Mutating an antibody Fv against a DUF2158 domain

The target was a DUF2158 domain-containing protein from Burkholderiales.

Target sequence: MVKSAHIKGKVTYREGDGAHITIPLGPCEVEETAQDVTISWVDGETHGSTAIPIGDFKRYVSSRAIELVTTEPA

Starting Fv, numbered sequentially along each chain: VH: QVQLQESGPGLVKPSETLSVTCTVSGGSIIGGLNVWGWIRQPPGKGLEWIGSIDPRGKPTYNPSLKSRVTISVDTSKNQFSLKLSSVTAADTAVYYCARAPLDLSGRGIGPPNHFFDHWGQGTLVTVSS VL: DIQMTQSPSTLSASVGDSVTITCRASQSISDLLAWYQQKPGKAPKLLIYKASTLQSGVPSRFSGSGSGTEFTLTISSLQPDDFATYYCQQTISTLWTFGQGTKLEIK

The two are predicted to dock like this:
């Protein structure tokens, strides 16, 4: 299930053995699987998407670097 | 179950400002990666994109209309609005609001792909003396 | 701006026929193309995005193909509900443009 979220702090990822890359602050969407969380974002004319380990995702949520958007039921 | 509903004046006099508001239910305009757009259709003619608000709140406008168009968001009412100034009879059309989510397929970096998956029912605005 | 041109402008066909509508872009748009169906007095309805991916709830008799500058929408075994106007739209640029439409009429 895809959820809306915001990047509020420093969130990074690596592509292979390369340097860490920072996901831009602002809105994103996250999709959780058993092993990974896929994070998608748009920054101007650029769409980015990456998967991070679920443990890293949980740490980012706990530290409020990622904040999930909650929607109250109607 | 996002739903969009346009509301507008029906009739606008030439040279005045056309104003239409889209009320969104079943989802929030802020938060997430949706684009919120205005598209119009003159009677018997095709679709013309007017402008949109991106996920960060930045507007983009059709260059042919850019000098006359403003799109704004009222987050407290979950609405976004279109204003088109200095109207003429050529601006008579059905005005649609629509949502375009981000295509989440694929990985890496590339151009965003948004497509209008939910539309309001449209509201006719006639420009006449 | 990226111009989208549809052909034919009008197409007559019978229930049970298969038809193909084409859409041409003035420059490459990769596979970033959407197709919409519109019936009189109604809003457009998304059929296909990314050239060939069917939107949820769209019957499998609709299919799309193409990349670059040439795209097709094929409707197999036409049903009465399929007589409508069809629009393509490039989705590669935030300056979105639509084709002029193709009206599919009952013969």
């Amino acid at each position: 299930m895809v959820k809306s979220a915001h990047i509020k702090g420093k969130v990074t990822y690596r592509e292979g053995d390369g340097a860490h890359i920072t996901i831009p602050l602002g809105p994103c969407e996250v999709e959780e699987t058993a092993q990974d969380v896929t994070i998608s974002w748009v920054d101007g004319e650029t769409h980015g998407s990456t998967a991070i380990p679920i443990g890293d995702f949980k740490r980012y949520v706990s530290s409020r670097a990622i904040e999930l958007v909650t929607t109250e039921p109607a | 179950q996002v739903q969009l509903q346009e509301s507008g004046p029906g009739l606008v006099k030439p040279s005045e400002t056309l104003s239409v508001t889209c009320t969104v239910s079943g989802g929030s305009i802020i938060g997430g990666l949706n684009v919120w757009g205005w598209i119009r259709q003159p009677p018997g003619k095709g679709l013309e994109w007017i402008g949109s608000i991106d996920p960060r709140g930045k507007p983009t406008y059709n260059p042919s209309l850019k000098s006359r168009v403003t799109i704004s968001v009222d987050t407290s009412k979950n609405q976004f609005s279109l204003k088109l100034s200095s109207v003429t009879a050529a601006d008579t059309a059905v005005y649609y609001c629509a949502r375009a989510p981000l295509d989440l397929s694929g990985r890496g970096i590339g151009p965003p792909n948004h497509f209008f998956d939910h539309w309001g029912q449209g509201t006719l605005v006639t420009v006449s003396s | 701006d990226i111009q989208m041109t549809q052909s034919p402008s009008t197409l007559s066909a019978s229930v049970g026929d298969s038809v193909t509508i084409t859409c041409r872009a003035s420059q490459s748009i990769s596979d970033l193309l959407a197709w919409y169906q519109q019936k009189p007095g109604k809003a457009p309805k998304l059929l296909i995005y990314k050239a060939s991916t069917l939107q949820s709830g769209v019957p499998s008799r609709f299919s799309g193909s193409g990349s670059g500058t040439e795209f097709t929408l094929t409707i197999s075994s036409l049903q009465p509900d399929d007589f409508a106007t069809y629009y393509c739209q490039q989705t590669i640029s935030t300056l979105w443009t639509f084709g002029q439409g193709t009206k599919l009429e009952i013969k």

All structures and changes in binding were predicted by computation, and none was confirmed by measurement.

The first variant combined VH Arg107Lys and Gly110Asp, and its predicted affinity fell sharply relative to the starting design, the initial template. Both sites lay in CDR-H3, where Arg107 had grazed target Thr38 and Ser49, and Gly110 had formed a main-chain hydrogen bond with target His47. The variant could not be placed reliably on the target, so neither mutation could be singled out.

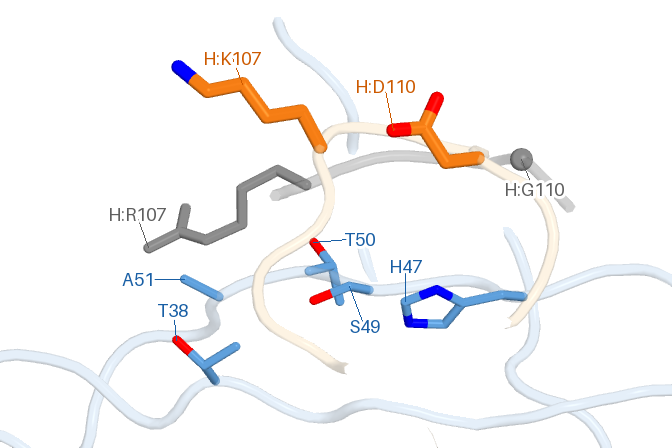
VH Gly110Asp and Arg107Lys overlaid on the template's pose near target Thr38, His47 and Ser49, with old side chains gray, new ones orange and target residues blue. These views use one predicted model apiece and draw its polar contacts as dashes; the description keeps to bonds found in a majority of the models.

In the predictions, VH Pro55Phe, Pro112Val and Phe115Tyr with VL Ser30Leu appeared neutral. Phe55 lay against target Pro27 and Val42. Val112, which has the backbone NH that proline lacks, added a main-chain hydrogen bond to target Glu45, while the other two sites made no lasting contact. Losses may have offset these gains, since VH Arg56 let go of target Leu25 and Pro27. The template was kept.

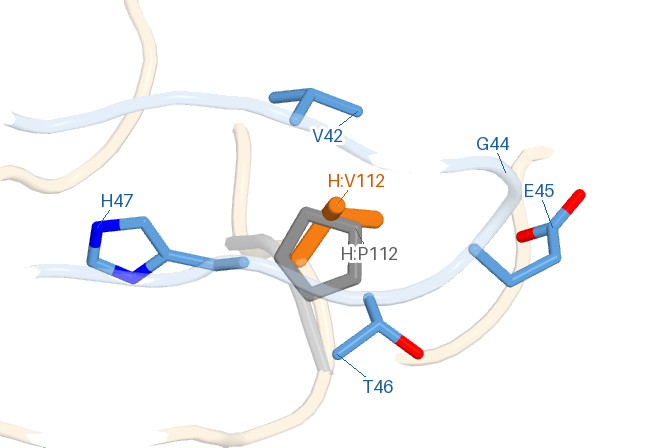
VH Pro112Val beside target Val42, Glu45, Thr46 and His47.

VL Thr94Ser, in CDR-L3, was likely on par with the template and was not adopted. Serine kept the hydrogen bond to target Glu45, suggesting that the hydroxyl mattered more than threonine's methyl group.

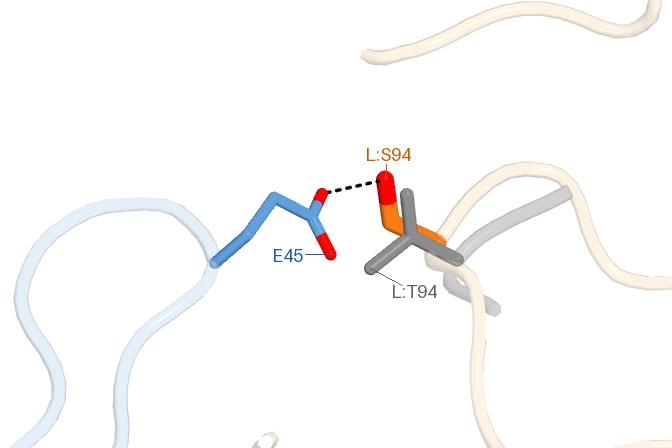
VL Thr94Ser beside target Glu45.

With VH Ile109Pro, the Fv was expected to bind less tightly. Isoleucine had only brushed target Tyr13, Trp41 and residues 46 to 48, yet the variant's binding mode became uncertain. Proline may have constrained the loop between VH Gly108 and Gly110, whose backbones paired with target Ser49 and His47.

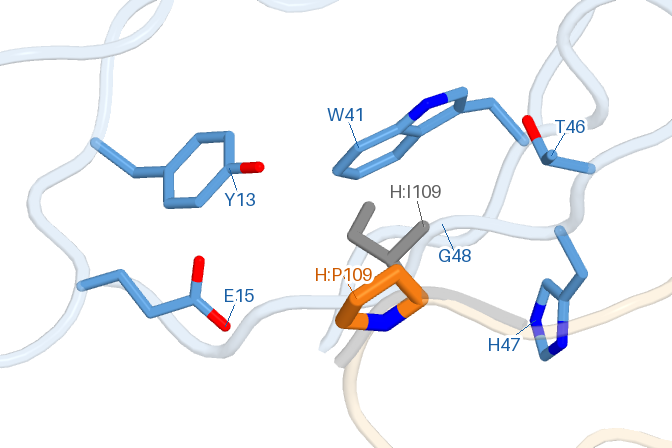
VH Ile109Pro near target Tyr13, Trp41, Thr46, His47 and Gly48.

When VH Leu33His, Arg107Tyr, Gly110Asn and Pro112Tyr were combined, predicted affinity dropped steeply and no dependable complex emerged. Leu33, in CDR-H1, had nestled against target Pro27, Cys28, Glu29, Ser40 and Trp41, while Pro112 had covered target Val42 and residues 45 to 47. Larger, more polar rings may have fitted these patches poorly, but no mutation was tested alone.

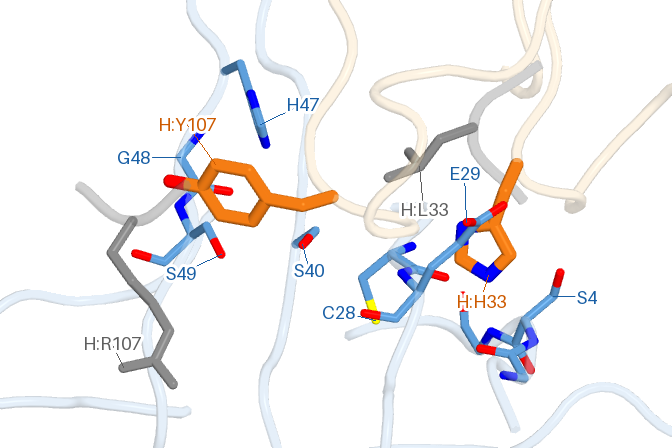
VH Leu33His and Arg107Tyr overlaid on the template's pose near target Cys28, Glu29, Ser40 and Ser49.

In the model, VH Ile109Leu with Pro111Gly appeared to compromise binding severely. Both original residues had touched the target only lightly, around His47, and the variant had no well-defined placement. The contacts did not explain this, although glycine in place of proline could have loosened the loop.

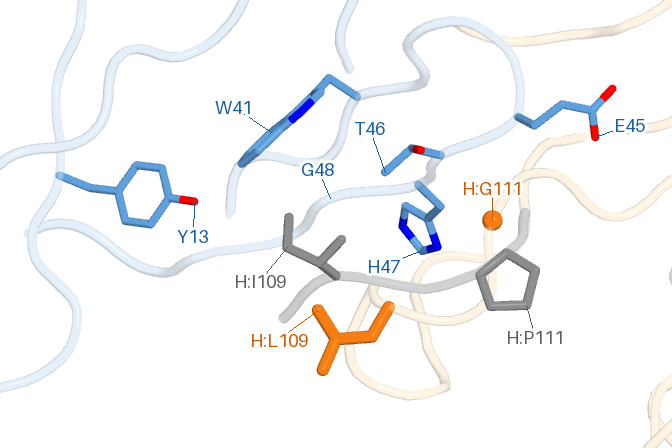
VH Ile109Leu and Pro111Gly overlaid on the template's pose near target Tyr13, Trp41, Glu45 and His47.

VH Ser105Asp with Gly110Glu likely made a far poorer binder than the template. Ser105 had skimmed target His47, and Gly110 had paired with its backbone. Two added carboxylates might have been unwelcome near target Glu45, but the variant's structure was too uncertain to show this.

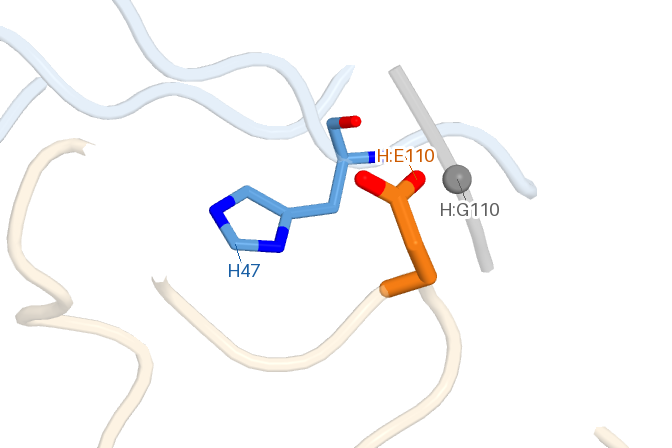
VH Gly110Glu overlaid on the template's pose beside target His47.

With VH Leu33Val, Gly108Arg, Gly110Asp and Pro112Ile, binding was expected to be much weaker, and again no reliable complex was found. These mutations shortened the broadly contacting leucine, replaced the proline over target Val42, and put charges on both glycines that paired with the target strand. Any of these could have contributed.

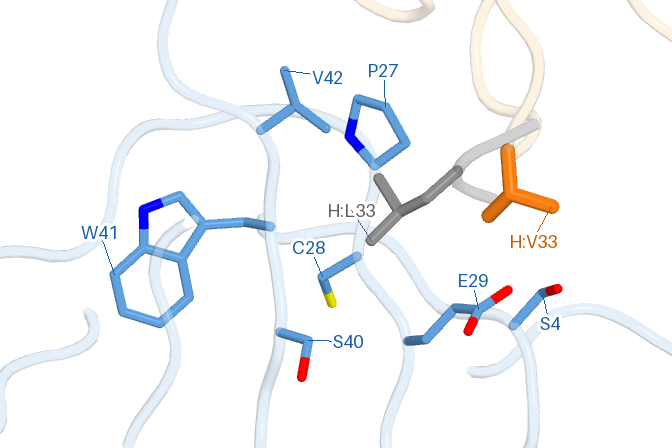
VH Leu33Val near target Pro27, Cys28, Glu29, Ser40 and Trp41.

Given VH Leu102Trp, Leu104Phe, Arg107Ser and Gly108Tyr, computed affinity declined greatly. Leu102 had rested on target Val42 and His47, and Leu104 on target Val2. Three new aromatic rings may have crowded CDR-H3 beside the Gly108 bond to target Ser49, though the variant gave no trustworthy pose to inspect.

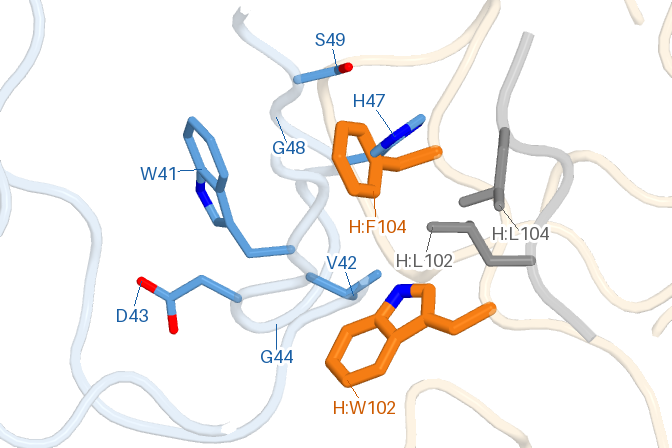
VH Leu104Phe and Leu102Trp overlaid on the template's pose near target Val42, His47 and Ser49.

In the predictions, VH Gly31Thr, Arg56His, Ile109Arg and Pro112Val appeared to boost binding greatly. Thr31 reached target His6 and Val69, giving CDR-H1 a side-chain contact that glycine could not offer. His56 kept the hydrogen bond to the target Val42 backbone but not the one to Leu25. Arg109 replaced glancing contacts with a salt bridge to target Glu15, and Val112 again bonded to the target Glu45 backbone. The salt bridge was a plausible contributor, but the credit belonged to the set. This variant became the template.

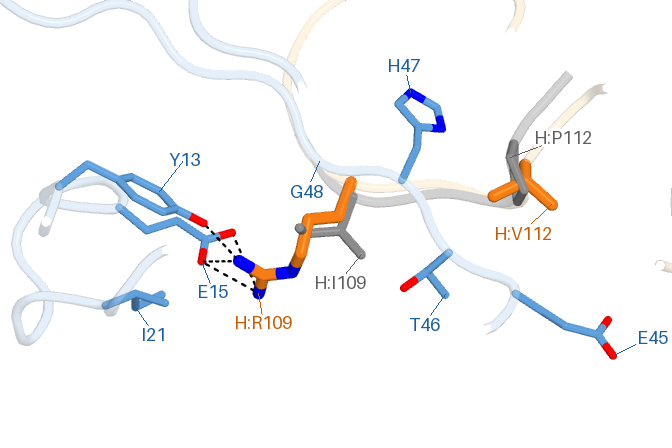
VH Pro112Val and Ile109Arg near target Tyr13, Glu15, Glu45, Thr46 and His47.

VH His114Tyr was likely a better binder than this template, and it was carried forward. Histidine had made no persistent contact, tyrosine only grazed target Val42, and VH Pro55 lost its close contact with that valine. The contacts did not account for the gain, which might have come from support for the CDR-H3 conformation.

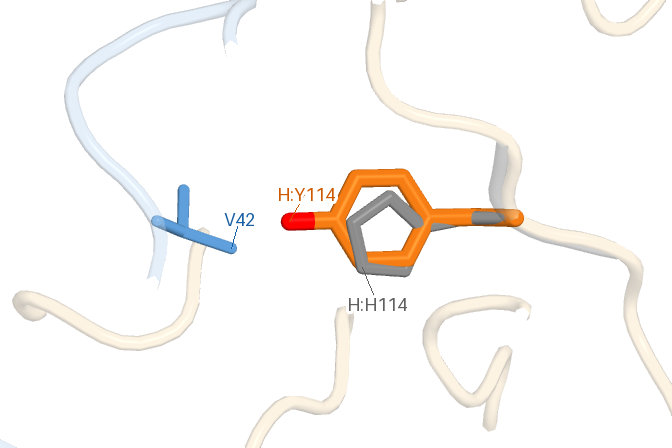
VH His114Tyr near target Val42.

With VH Pro55Leu and Leu104His, the Fv was expected to bind far less tightly. Leu55 settled against target Pro27 and Val42, and His104 added a hydrogen bond to target Glu29, which Leu104 had been contacting in this template. However, VH Ile30 and Thr31 lost their hold on target His6, and VH His56 lost its bond to Val42. The local gains apparently cost more elsewhere.

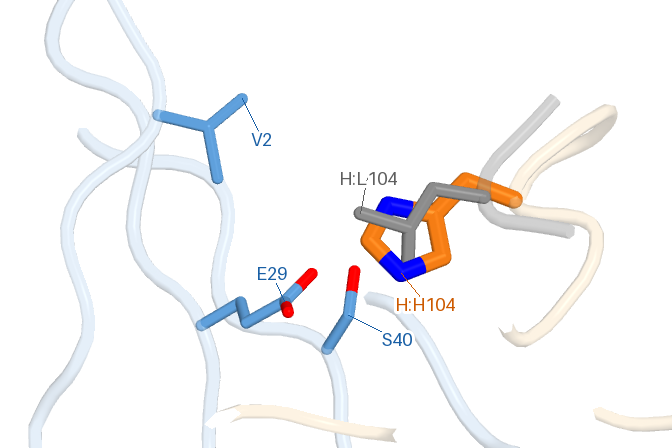
VH Leu104His near target Val2, Glu29 and Ser40.

After VH Gly32Ile and Leu104Ile, predicted affinity fell markedly. Gly32 had sat lightly against target Ser4, Pro27 and Glu29, whereas Ile32 found no steady partner, and residue 104 moved from target Glu29 to Ser40. VH Ile30 and Thr31 again released target His6, and the VH Leu33 backbone lost its bond to Glu29. A branched side chain at position 32 may have distorted CDR-H1.

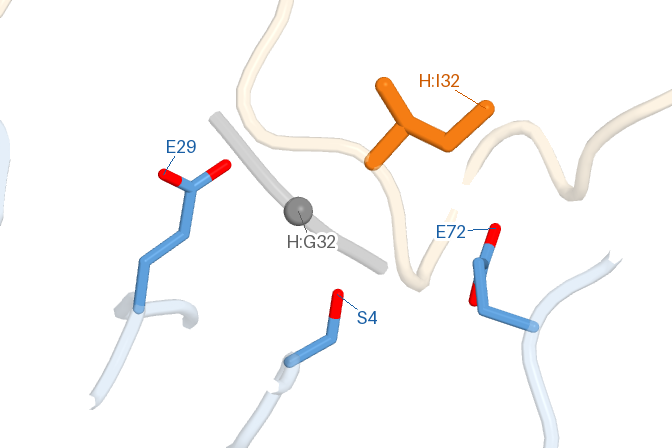
VH Gly32Ile near target Ser4 and Glu29.

In the model, VH Ile30Arg with Gly110His appeared to strengthen binding. Arg30 simply kept the backbone bond to target His6. His110 preserved the main-chain pairing with target His47 and also laid its side chain against that residue, so glycine was not essential here. Nearby, the VH Asp103 backbone gained a bond to His47, VH Leu104 regained target Val2, and VH Arg109 met target Thr46. CDR-H3 seemed better seated, although neither mutation was isolated. Both entered the template.

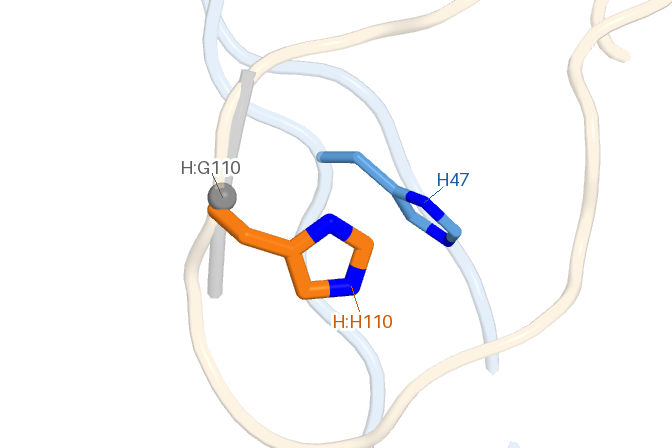
VH Gly110His beside target His47.

VH His110Asn with Pro111Gly likely gave a poorer binder than the template. Asn110 lost both the pairing and the close contact with target His47, while Gly111 remained as peripheral as the proline. The bonds from VH Asp103 to target His47, VH Gly108 to Ser49 and VH Arg109 to Glu15 also disappeared, consistent with a loop that had slipped out of position.

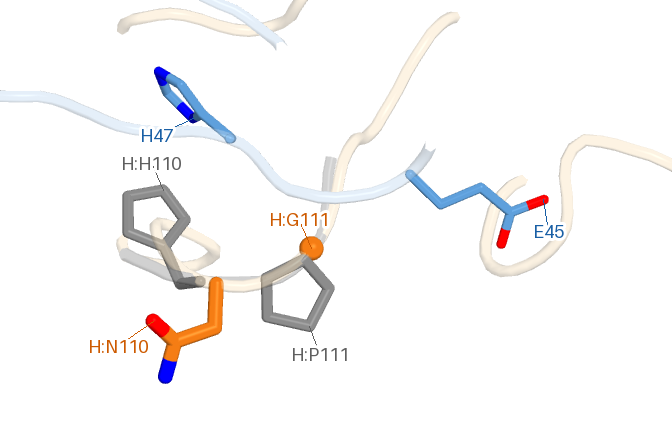
VH His110Asn and Pro111Gly near target Glu45 and His47.

With VH Asp103Ser and Tyr114Gly, the Fv was expected to bind much more weakly. Ser103 lost the backbone bond to target His47, and Gly114 no longer reached target Val42. VH Leu102 left His47, and VH Leu104 shifted onto it from target Val2 and Glu29. This rearrangement suggested that one or both replaced side chains had helped to shape the loop.

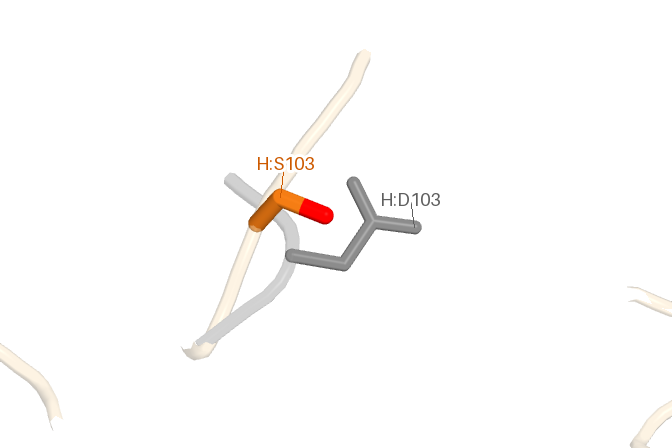
Close-up of VH Asp103Ser, with no target residue near enough to be drawn.

When VH Leu104Ile, His110Glu and Val112Ile were joined by VL Thr94Tyr, predicted affinity decreased substantially. Ile104 lost target Val2 and Glu29. Glu110 retained the contacts with target His47, but Ile112 no longer lay against Val42 or His47. Tyr94 exchanged the hydrogen bond to target Glu45 for one to the Gly44 backbone. VH Arg109 switched its salt bridge from target Glu15 to Asp43, and CDR-H1 released His6. The new polar contacts apparently did not repay these losses, and the template stood.

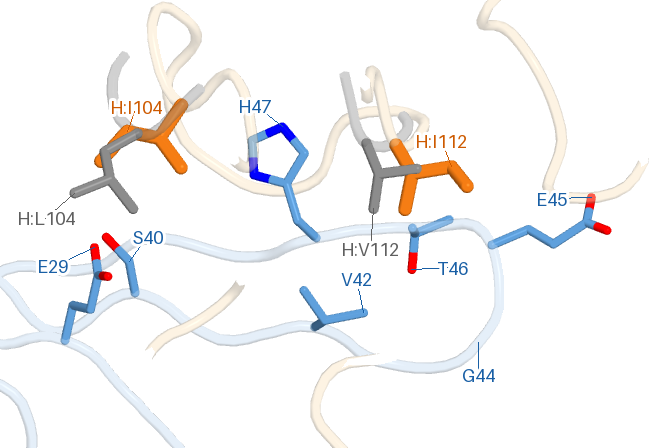
VH Val112Ile and Leu104Ile near target Glu29, Ser40, Val42, Glu45 and His47.

The best design overall carried VH Ile30Arg, Gly31Thr, Arg56His, Ile109Arg, Gly110His, Pro112Val and His114Tyr, with VL unchanged. Its interface was modelled with confidence, and it was predicted to bind far better than the starting Fv.

Final sequence: VH: QVQLQESGPGLVKPSETLSVTCTVSGGSIRTGLNVWGWIRQPPGKGLEWIGSIDPHGKPTYNPSLKSRVTISVDTSKNQFSLKLSSVTAADTAVYYCARAPLDLSGRGRHPVNYFFDHWGQGTLVTVSS VL: DIQMTQSPSTLSASVGDSVTITCRASQSISDLLAWYQQKPGKAPKLLIYKASTLQSGVPSRFSGSGSGTEFTLTISSLQPDDFATYYCQQTISTLWTFGQGTKLEIK

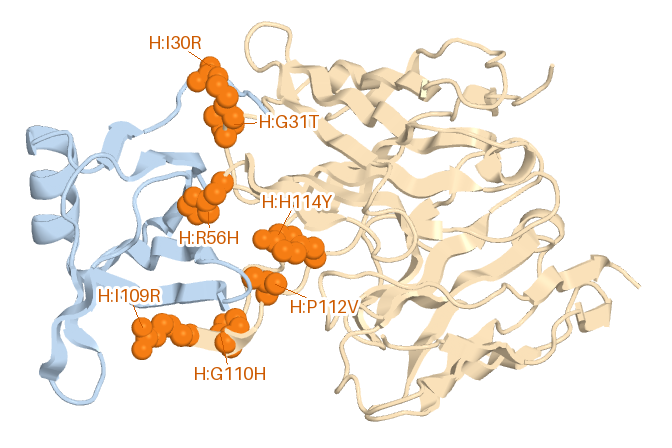
The final complex, with the target pale blue, the Fv pale orange and the mutated side chains as orange spheres.

The predictions favored a CDR-H3 whose backbone paired with target Ser49, His47 and Glu45 through VH Gly108, His110 and Val112. Its preferred side chains were an arginine at 109 to reach target Glu15, a histidine at 110 against His47, medium-sized aliphatic residues at 102, 104 and 112, and a tyrosine at 114. They also favored a CDR-H1 that held target His6 through the VH 30 backbone and Thr31, with Gly32 left small and Leu33 covering the patch around target Pro27 and Trp41. VH His56 bonded to the target Val42 backbone, and a small hydroxyl side chain at VL 94 served target Glu45.

The predictions argued against proline at VH 109. Less directly, because these mutations came in combinations, they also argued against replacing VH Leu33, Leu104, Gly108 or Pro111, and against acidic residues or asparagine at VH 110. Above all, they disfavored new contacts bought at the expense of those with target His6, Glu15 and His47.